The binder, a nanobody, covered a largely helical surface of a bacterial Fe-S oxidoreductase, where glutamates lay among aromatic and aliphatic side chains and neighboring loops extended the site.

Target sequence: MGKTEIHFPGLDQLFEVYADLERQVAELKRGAGIECLRRCTFCCATSKFVEASIFEMLPLSLHFWEEGRGQETLEKLEGIHPDAPCILLNPNVPDELSGGCSYYRFRPLVCRLFGFSATVDTNGKPSIALCAPLKELDSGVSERVNKKIRKDLSFPLMTDFSRKVAMIHPPLGEEKYPINIALWEALELVRQKIHFSKTGRRKT

Starting binder sequence: QVQLVESGGGLVQAGGSLRLSCAASGFTVSKKSMAWYRQAPGKEREWVAAIGWYTGSTKYADSVKGRFTISRDNAKNTVYLQMNSLKPEDTAVYYCYVYGRDGYWGQGTQVTVSA

Predicted structure:
Amino acid sequence: MGKTEIHFPGLDQLFEVYADLERQVAELKRGAGIECLRRCTFCCATSKFVEASIFEMLPLSLHFWEEGRGQETLEKLEGIHPDAPCILLNPNVPDELSGGCSYYRFRPLVCRLFGFSATVDTNGKPSIALCAPLKELDSGVSERVNKKIRKDLSFPLMTDFSRKVAMIHPPLGEEKYPINIALWEALELVRQKIHFSKTGRRKT
Amino acid sequence: QVQLVESGGGLVQAGGSLRLSCAASGFTVSKKSMAWYRQAPGKEREWVAAIGWYTGSTKYADSVKGRFTISRDNAKNTVYLQMNSLKPEDTAVYYCYVYGRDGYWGQGTQVTVSA
């Protein structure tokens, strides 16, 4: 009986934000002539500081509970150090999936923007923060991208997208946590809502 | 502006108990996931326990599961670590940690468990 009765307001808007982000990343890549290495796992394998809000982890958490893997995943997370690499990392992921992420379509903001993020200083000057593999392939790439985004090439800002997510669901979307902690909280939240749904039905 | 002040450490015999406190200022503990870490001399800092801000769910390292309990008191803006059945290998400086964009450590409190 594999339909979810659990609903969280704003998930459709979250995926609209993701779609907008993906379009902006694609435009940056095209305009700057940059692309991720095929099967690159750098960001998932080396970044223990990958952070997400609880809200961003809700789609994956719902998926885990719908597929009967929610409890198994919670148990896996109970013994894991909060600074451990993302538990979704699987180096044997098929080549259709970029990097080593087992659940690529459920990635939070940071995973969609990693390696193509810009920051803006107090004077409004943007600077690109490309990942190490891209900089190793082309030592001048950061300077060339910076020249383009400082002139007229559109670029996504993590802070803008984080604000958009927070505005959809302020209680769950405002604060960021290491991804394993955010997933833990989201899984527990879905579990609690499943429990209350069953209890509420029986109460009446 | 964020401060975490640990207290409650000390010397205790094996099998004994201690309760550590982490008083927070500059943020509300009910809005942040928090953890305890520890560092024994000559070793790397290791995670001990965590408590989720929204659900209140708790997690523990295998080495302390069943013996330690993390909790919080929102009215006192304080997180606790109740440590029971202490062993000499629990001897360490215990640090409170708050998760977030920048993360913050407390100054630590010494726990020494004698044989």

Residues were numbered sequentially along each chain, not by an antibody scheme. At the start, the binder's CDR2 loop lay across target W184, E185, E188 and L189, CDR1 reached target E175, Y177 and E185, and CDR3 rested on target P82 and I181. All structures were modeled, so every effect on binding is a prediction, not a measurement. Each mutant was compared with its parent, the best design up to that point.

## Mutant 1: positions 31 and 59

K to F at position 31 with K to I at position 59 rendered the binder less potent in predicted binding. In the parent, the K31 backbone hydrogen-bonded to target Y177, while K59 bonded to the backbone of target L77 and lay against E78 and W184. Isoleucine cannot form that side-chain bond, but the mutant could not be placed reliably, so the cause remained uncertain. Neither mutation was kept.

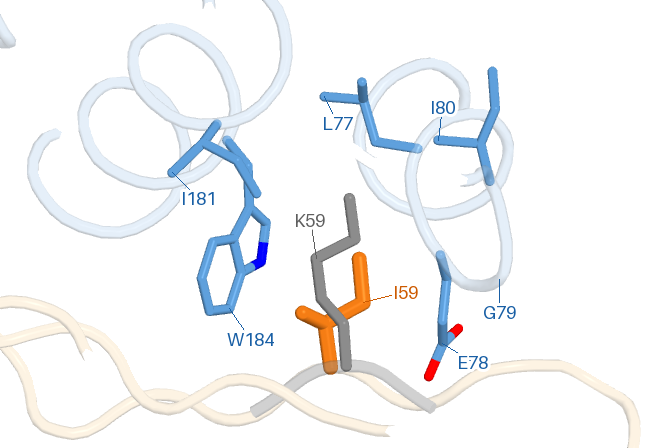
K to I at position 59, with the old side chain gray, the new one orange, and target residues including L77, E78 and W184 blue. In every panel, a dashed line is a polar contact in that particular model; the discussion ignores those that don't recur across predictions.

## Mutant 2: position 55

When T to H at position 55 was introduced, the computed verdict for binding was impairment. T55, in CDR2, had hydrogen-bonded to target E185 and fitted against E188, L189 and Q192. No dependable binding geometry emerged for the mutant; the larger ring may have been unable to reproduce that fit. Threonine was retained.

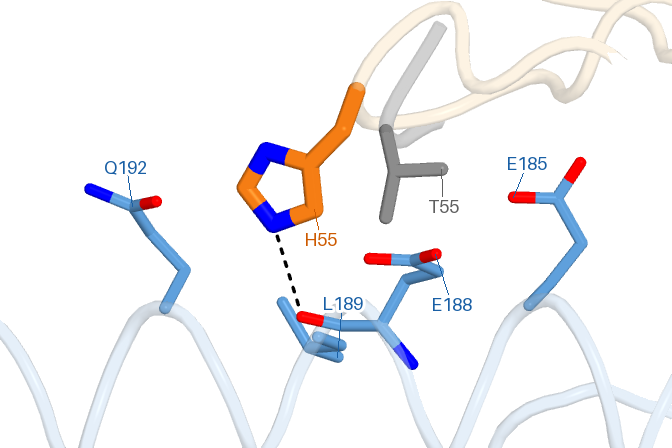
T to H at position 55, beside target E185, E188, L189 and Q192.

## Mutant 3: positions 54 and 58

Our calculations indicated that Y to E at position 54 with T to S at position 58 disfavored complex formation. Y54 had rested on target L172 and L189, whereas T58 only grazed target W184. The mutant's placement was uncertain. A carboxylate would plausibly suit these leucines poorly, especially near target E185, although the two CDR2 mutations were not separated. Both were dropped.

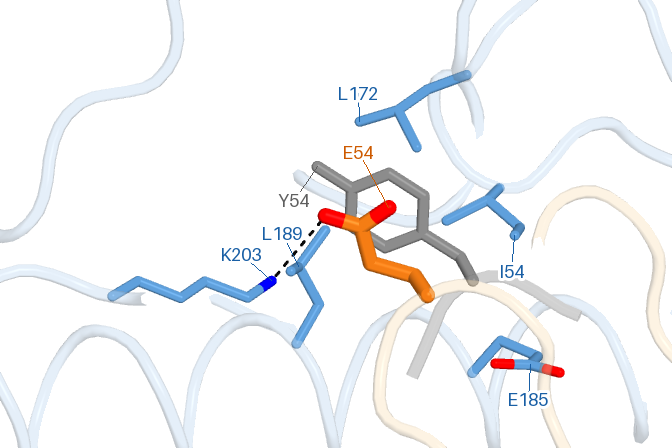
Y to E at position 54, near target I54, L172, E185 and L189.

## Mutant 4: position 52

For the variant with G to L at position 52, the interface was predicted to bind far better. Glycine, in CDR2, had made only marginal contact with target W184 and E185. Leucine packed against both and against E188, suggesting that it filled vacant space along the helix, where the indole ring and glutamate methylene groups offer nonpolar surface.

The binder also shifted. Its K59 left target E78 and formed a salt bridge with E188, while approaching the like-charged R191, and its Y99 lost contact with target P82. This mutant became the parent.

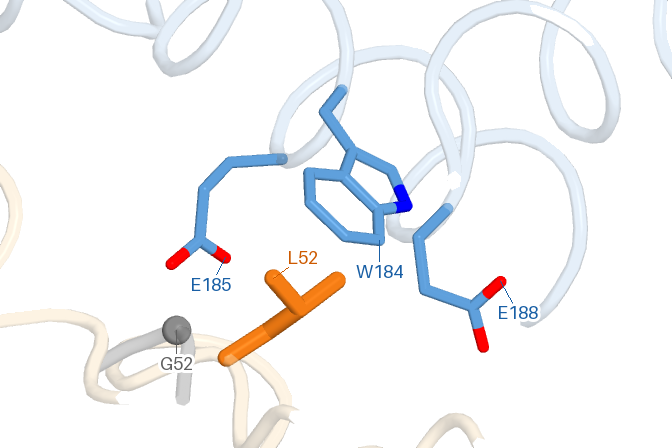
G to L at position 52, beside target W184, E185 and E188.

## Mutant 5: positions 53 and 54

W to F at position 53 with Y to V at position 54 was predicted to render the binder more potent. F53 gave up tryptophan's hydrogen bond to target Y177, but preserved the packing on I54 and Y177 and the backbone bond to E185, and now packed against E185 too. V54 retained contact with target L172 and L189 and added packing and a backbone hydrogen bond to E185.

The smaller side chains may have let CDR2 settle around this glutamate, outweighing a lost backbone bond from binder R101 to target E51. Both mutations were carried forward, their separate contributions unknown.

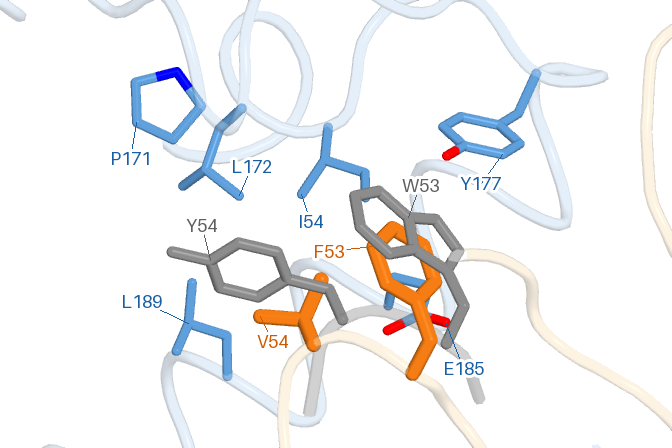
W to F at position 53 and Y to V at position 54, among target I54, L172, Y177, E185 and L189.

## Mutant 6: position 99

With Y to E at position 99, the predicted verdict for binding was severe impairment. The parent's CDR3 tyrosine had leaned on target I181, and the mutant had no reliable modeled arrangement. Exchanging a ring for a negative charge probably removed nonpolar contact and added repulsion from the acidic site. The parent was unchanged.

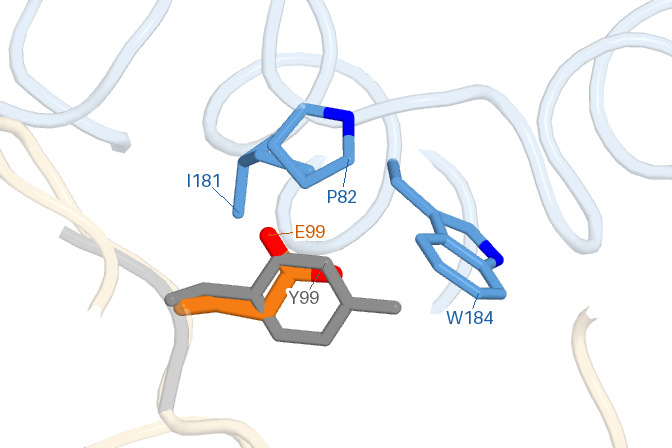
Y to E at position 99, overlaid on the parent's pose, with target P82, I181 and W184.

## Mutant 7: positions 33 and 53

Our calculations indicated that S to D at position 33 with F to I at position 53 strongly disfavored complex formation. S33, in CDR1, had hydrogen-bonded to target E185, and F53 had contacted target I54, Y177 and E185. The new contacts could not be established. Aspartate may have repelled E185, and isoleucine may have fitted less well than a flat ring. Neither was adopted.

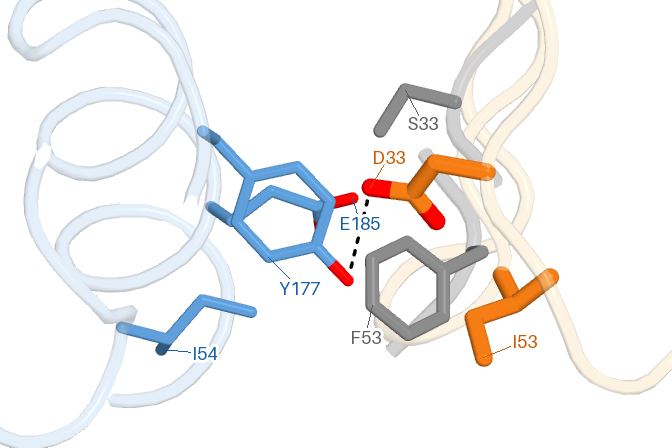
S to D at position 33 and F to I at position 53, with target I54, Y177 and E185.

## Mutant 8: positions 31 and 53

For the variant with K to W at position 31 and F to E at position 53, the modeled interface bound far worse. Position 31 only brushed target Y177 with either side chain. E53 kept the backbone bond to target E185 and hydrogen-bonded to Y177, but lost phenylalanine's packing and put a like charge near E185. This seemed the likelier source of the penalty, which new contact between binder Y99 and target Y177 did not offset. The mutant was discarded.

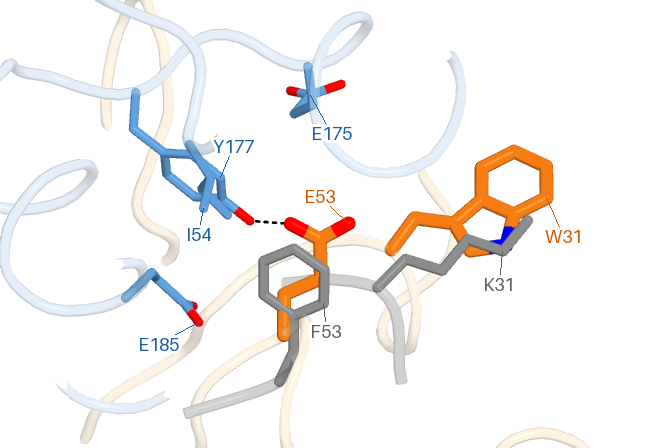
K to W at position 31 and F to E at position 53, with target I54, E175, Y177 and E185.

## Mutant 9: position 97

Y to N at position 97 rendered the binder far less potent in predicted binding. Y97, in CDR3, had lain against target P82, whereas the shorter asparagine made no persistent contact. Binder Y99 gained a hydrogen bond to the backbone of target I80, but binder W47, F53 and V54 lost packing on target W184, E185 and L172, respectively. The ring against proline may therefore have helped seat the whole binder. Tyrosine was kept.

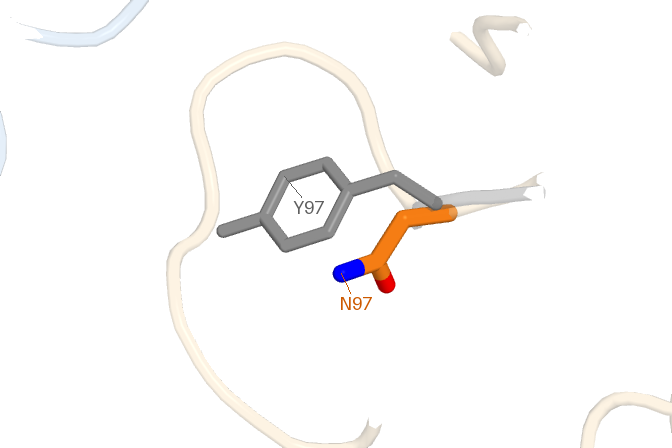
Y to N at position 97, with the parent overlaid on the mutant's pose and no target residue near enough to draw.

## Mutant 10: position 53

When F to P at position 53 was introduced, the computed verdict was a large impairment of binding. Proline still touched target Y177 but lost the packing on I54 and E185 and, having no amide hydrogen, the backbone bond to E185. Binder T55 gained packing and hydrogen bonds with that glutamate. However, binder S33 and S57 lost their bonds to target E185 and E188, respectively, and framework W47 left target G79. Both the ring and backbone of F53 thus appeared to matter, and it was retained.

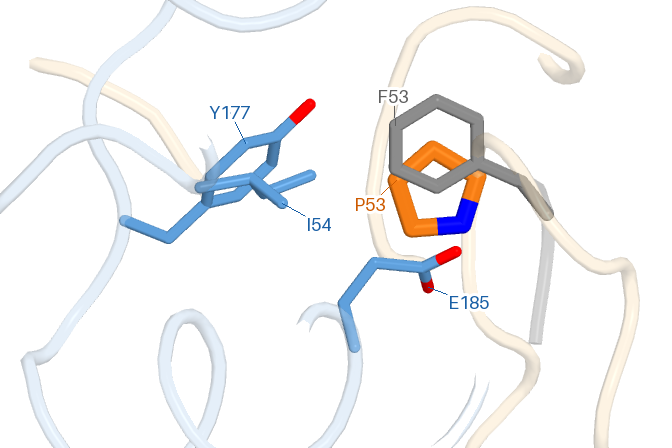
F to P at position 53, beside target I54, Y177 and E185.

## Mutant 11: positions 52 and 99

Our calculations indicated that L to V at position 52 with Y to S at position 99 strongly disfavored association. L52 had covered target W184, E185 and E188, and Y99 had met target I181. The shorter replacements may have left gaps at both sites, but no trustworthy model of the complex was obtained to confirm this. The parent stood.

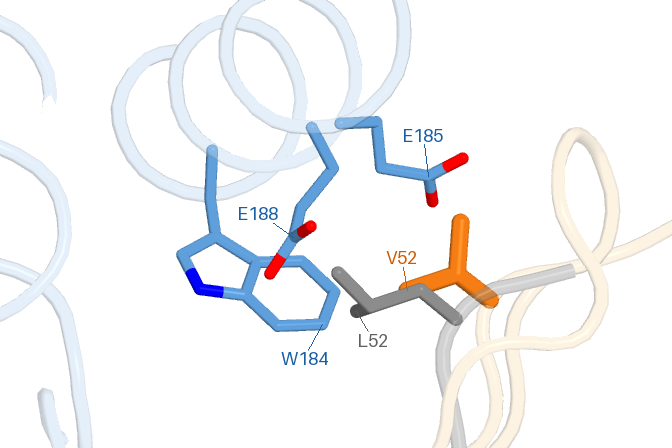
L to V at position 52, beside target W184, E185 and E188.

## Mutant 12: positions 53 and 101

For the variant with F to R at position 53 and R to Y at position 101, the interface was expected to bind far worse. R53 kept the backbone bond to target E185 but traded phenylalanine's packing for hydrogen bonds to Y177 and the P171 backbone. In CDR3, Y101 still touched target E51 but lacked arginine's salt bridge. Binder V54 also lost packing on target E185, while binder Y99 gained it on target Y177. Either the missing packing or the missing charge pair could have dominated, and neither mutation was kept.

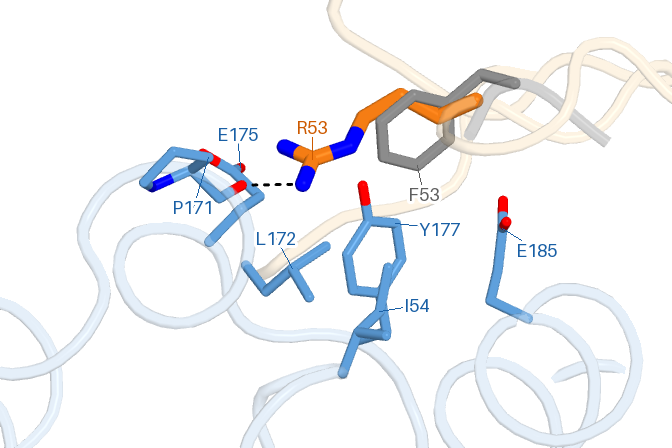
F to R at position 53, near target I54, P171, Y177 and E185.

## Mutant 13: positions 99 and 102

Y to M at position 99 with D to N at position 102 was computed to render the binder less potent. M99 maintained tyrosine's contact with target I181 and also reached W184, while neither residue at position 102 engaged the target consistently. These contacts did not explain the decline. Both CDR3 mutations were set aside.

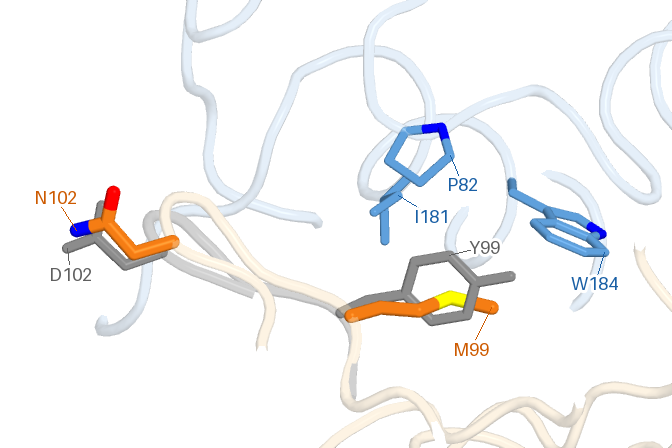
Y to M at position 99 and D to N at position 102, with target P82, I181 and W184.

## Mutant 14: positions 33 and 59

With S to H at position 33 and K to Y at position 59, the predicted verdict for binding was improvement. H33 preserved serine's hydrogen bond to target E185 and added packing on I181 and W184. Y59 stayed against target W184, replaced the salt bridge to E188 with a hydrogen bond, and packed on E78 and E188. The positive charge near target R191 was also gone. Both rings combined polar bonding with broader contact, so either may have contributed. The pair was carried forward.

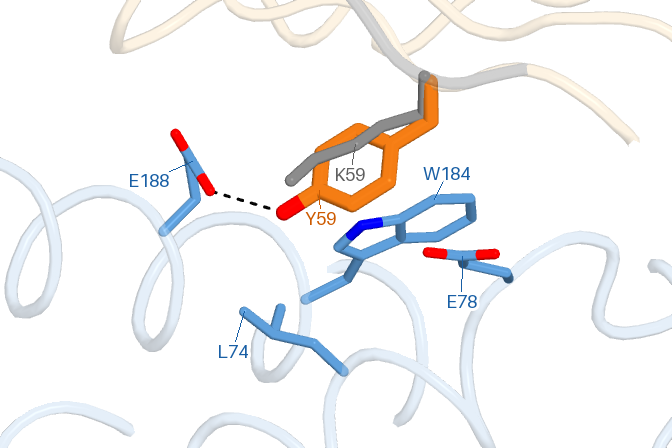
K to Y at position 59, among target L74, E78, W184 and E188.

## Mutant 15: position 99

Our calculations indicated that Y to M at position 99, made alone in the new parent, disfavored complex formation. Both side chains contacted target I181, so the contacts offered no clear explanation, although a rigid ring may have suited this surface better than a flexible chain. Tyrosine was retained.

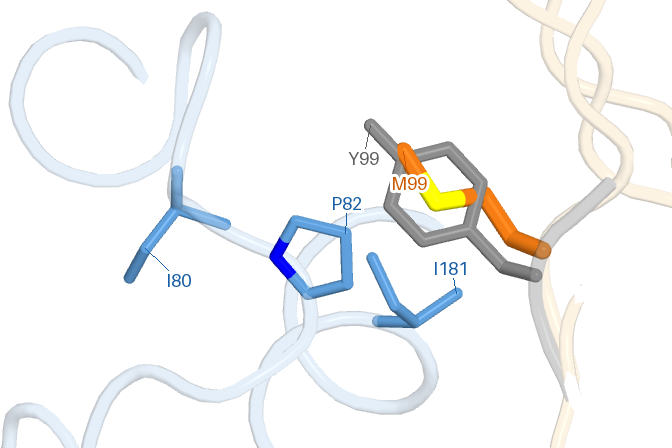
Y to M at position 99, near target I80, P82 and I181.

## The resulting design and the target's preferences

Mutant 14 was the best design overall and was predicted to bind far better than the starting nanobody. It carried S to H at position 33, G to L at position 52, W to F at position 53, Y to V at position 54 and K to Y at position 59.

Final binder sequence: QVQLVESGGGLVQAGGSLRLSCAASGFTVSKKHMAWYRQAPGKEREWVAAILFVTGSTYYADSVKGRFTISRDNAKNTVYLQMNSLKPEDTAVYYCYVYGRDGYWGQGTQVTVSA

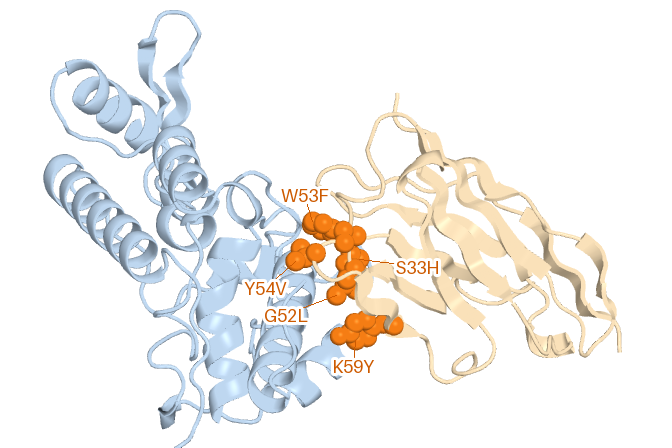
The final complex, with the target pale blue, the binder pale orange and side chains that differ from the start as orange spheres.

The predictions favored a binder that packed closely around target W184, E185 and E188 while hydrogen-bonding to the glutamates. The clearest gain came from an aliphatic side chain of leucine's size at binder position 52. A phenyl ring at 53 with a compact nonpolar residue at 54, both bonding to target E185 through the backbone, was favored as a pair, as were hydrogen-bonding rings at 33 and 59. The models also preferred threonine at 55 and tyrosines at 97 and 99, facing target P82 and I181. Arginine at 101 supplied a salt bridge to target E51, though its value was never isolated.

The predictions argued against proline at 53, histidine at 55 and loss of the rings at 97 or 99. Less directly, paired mutations argued against shortening L52, placing either charge at 53, or bringing acidic side chains at 33 or 54 close to target E185.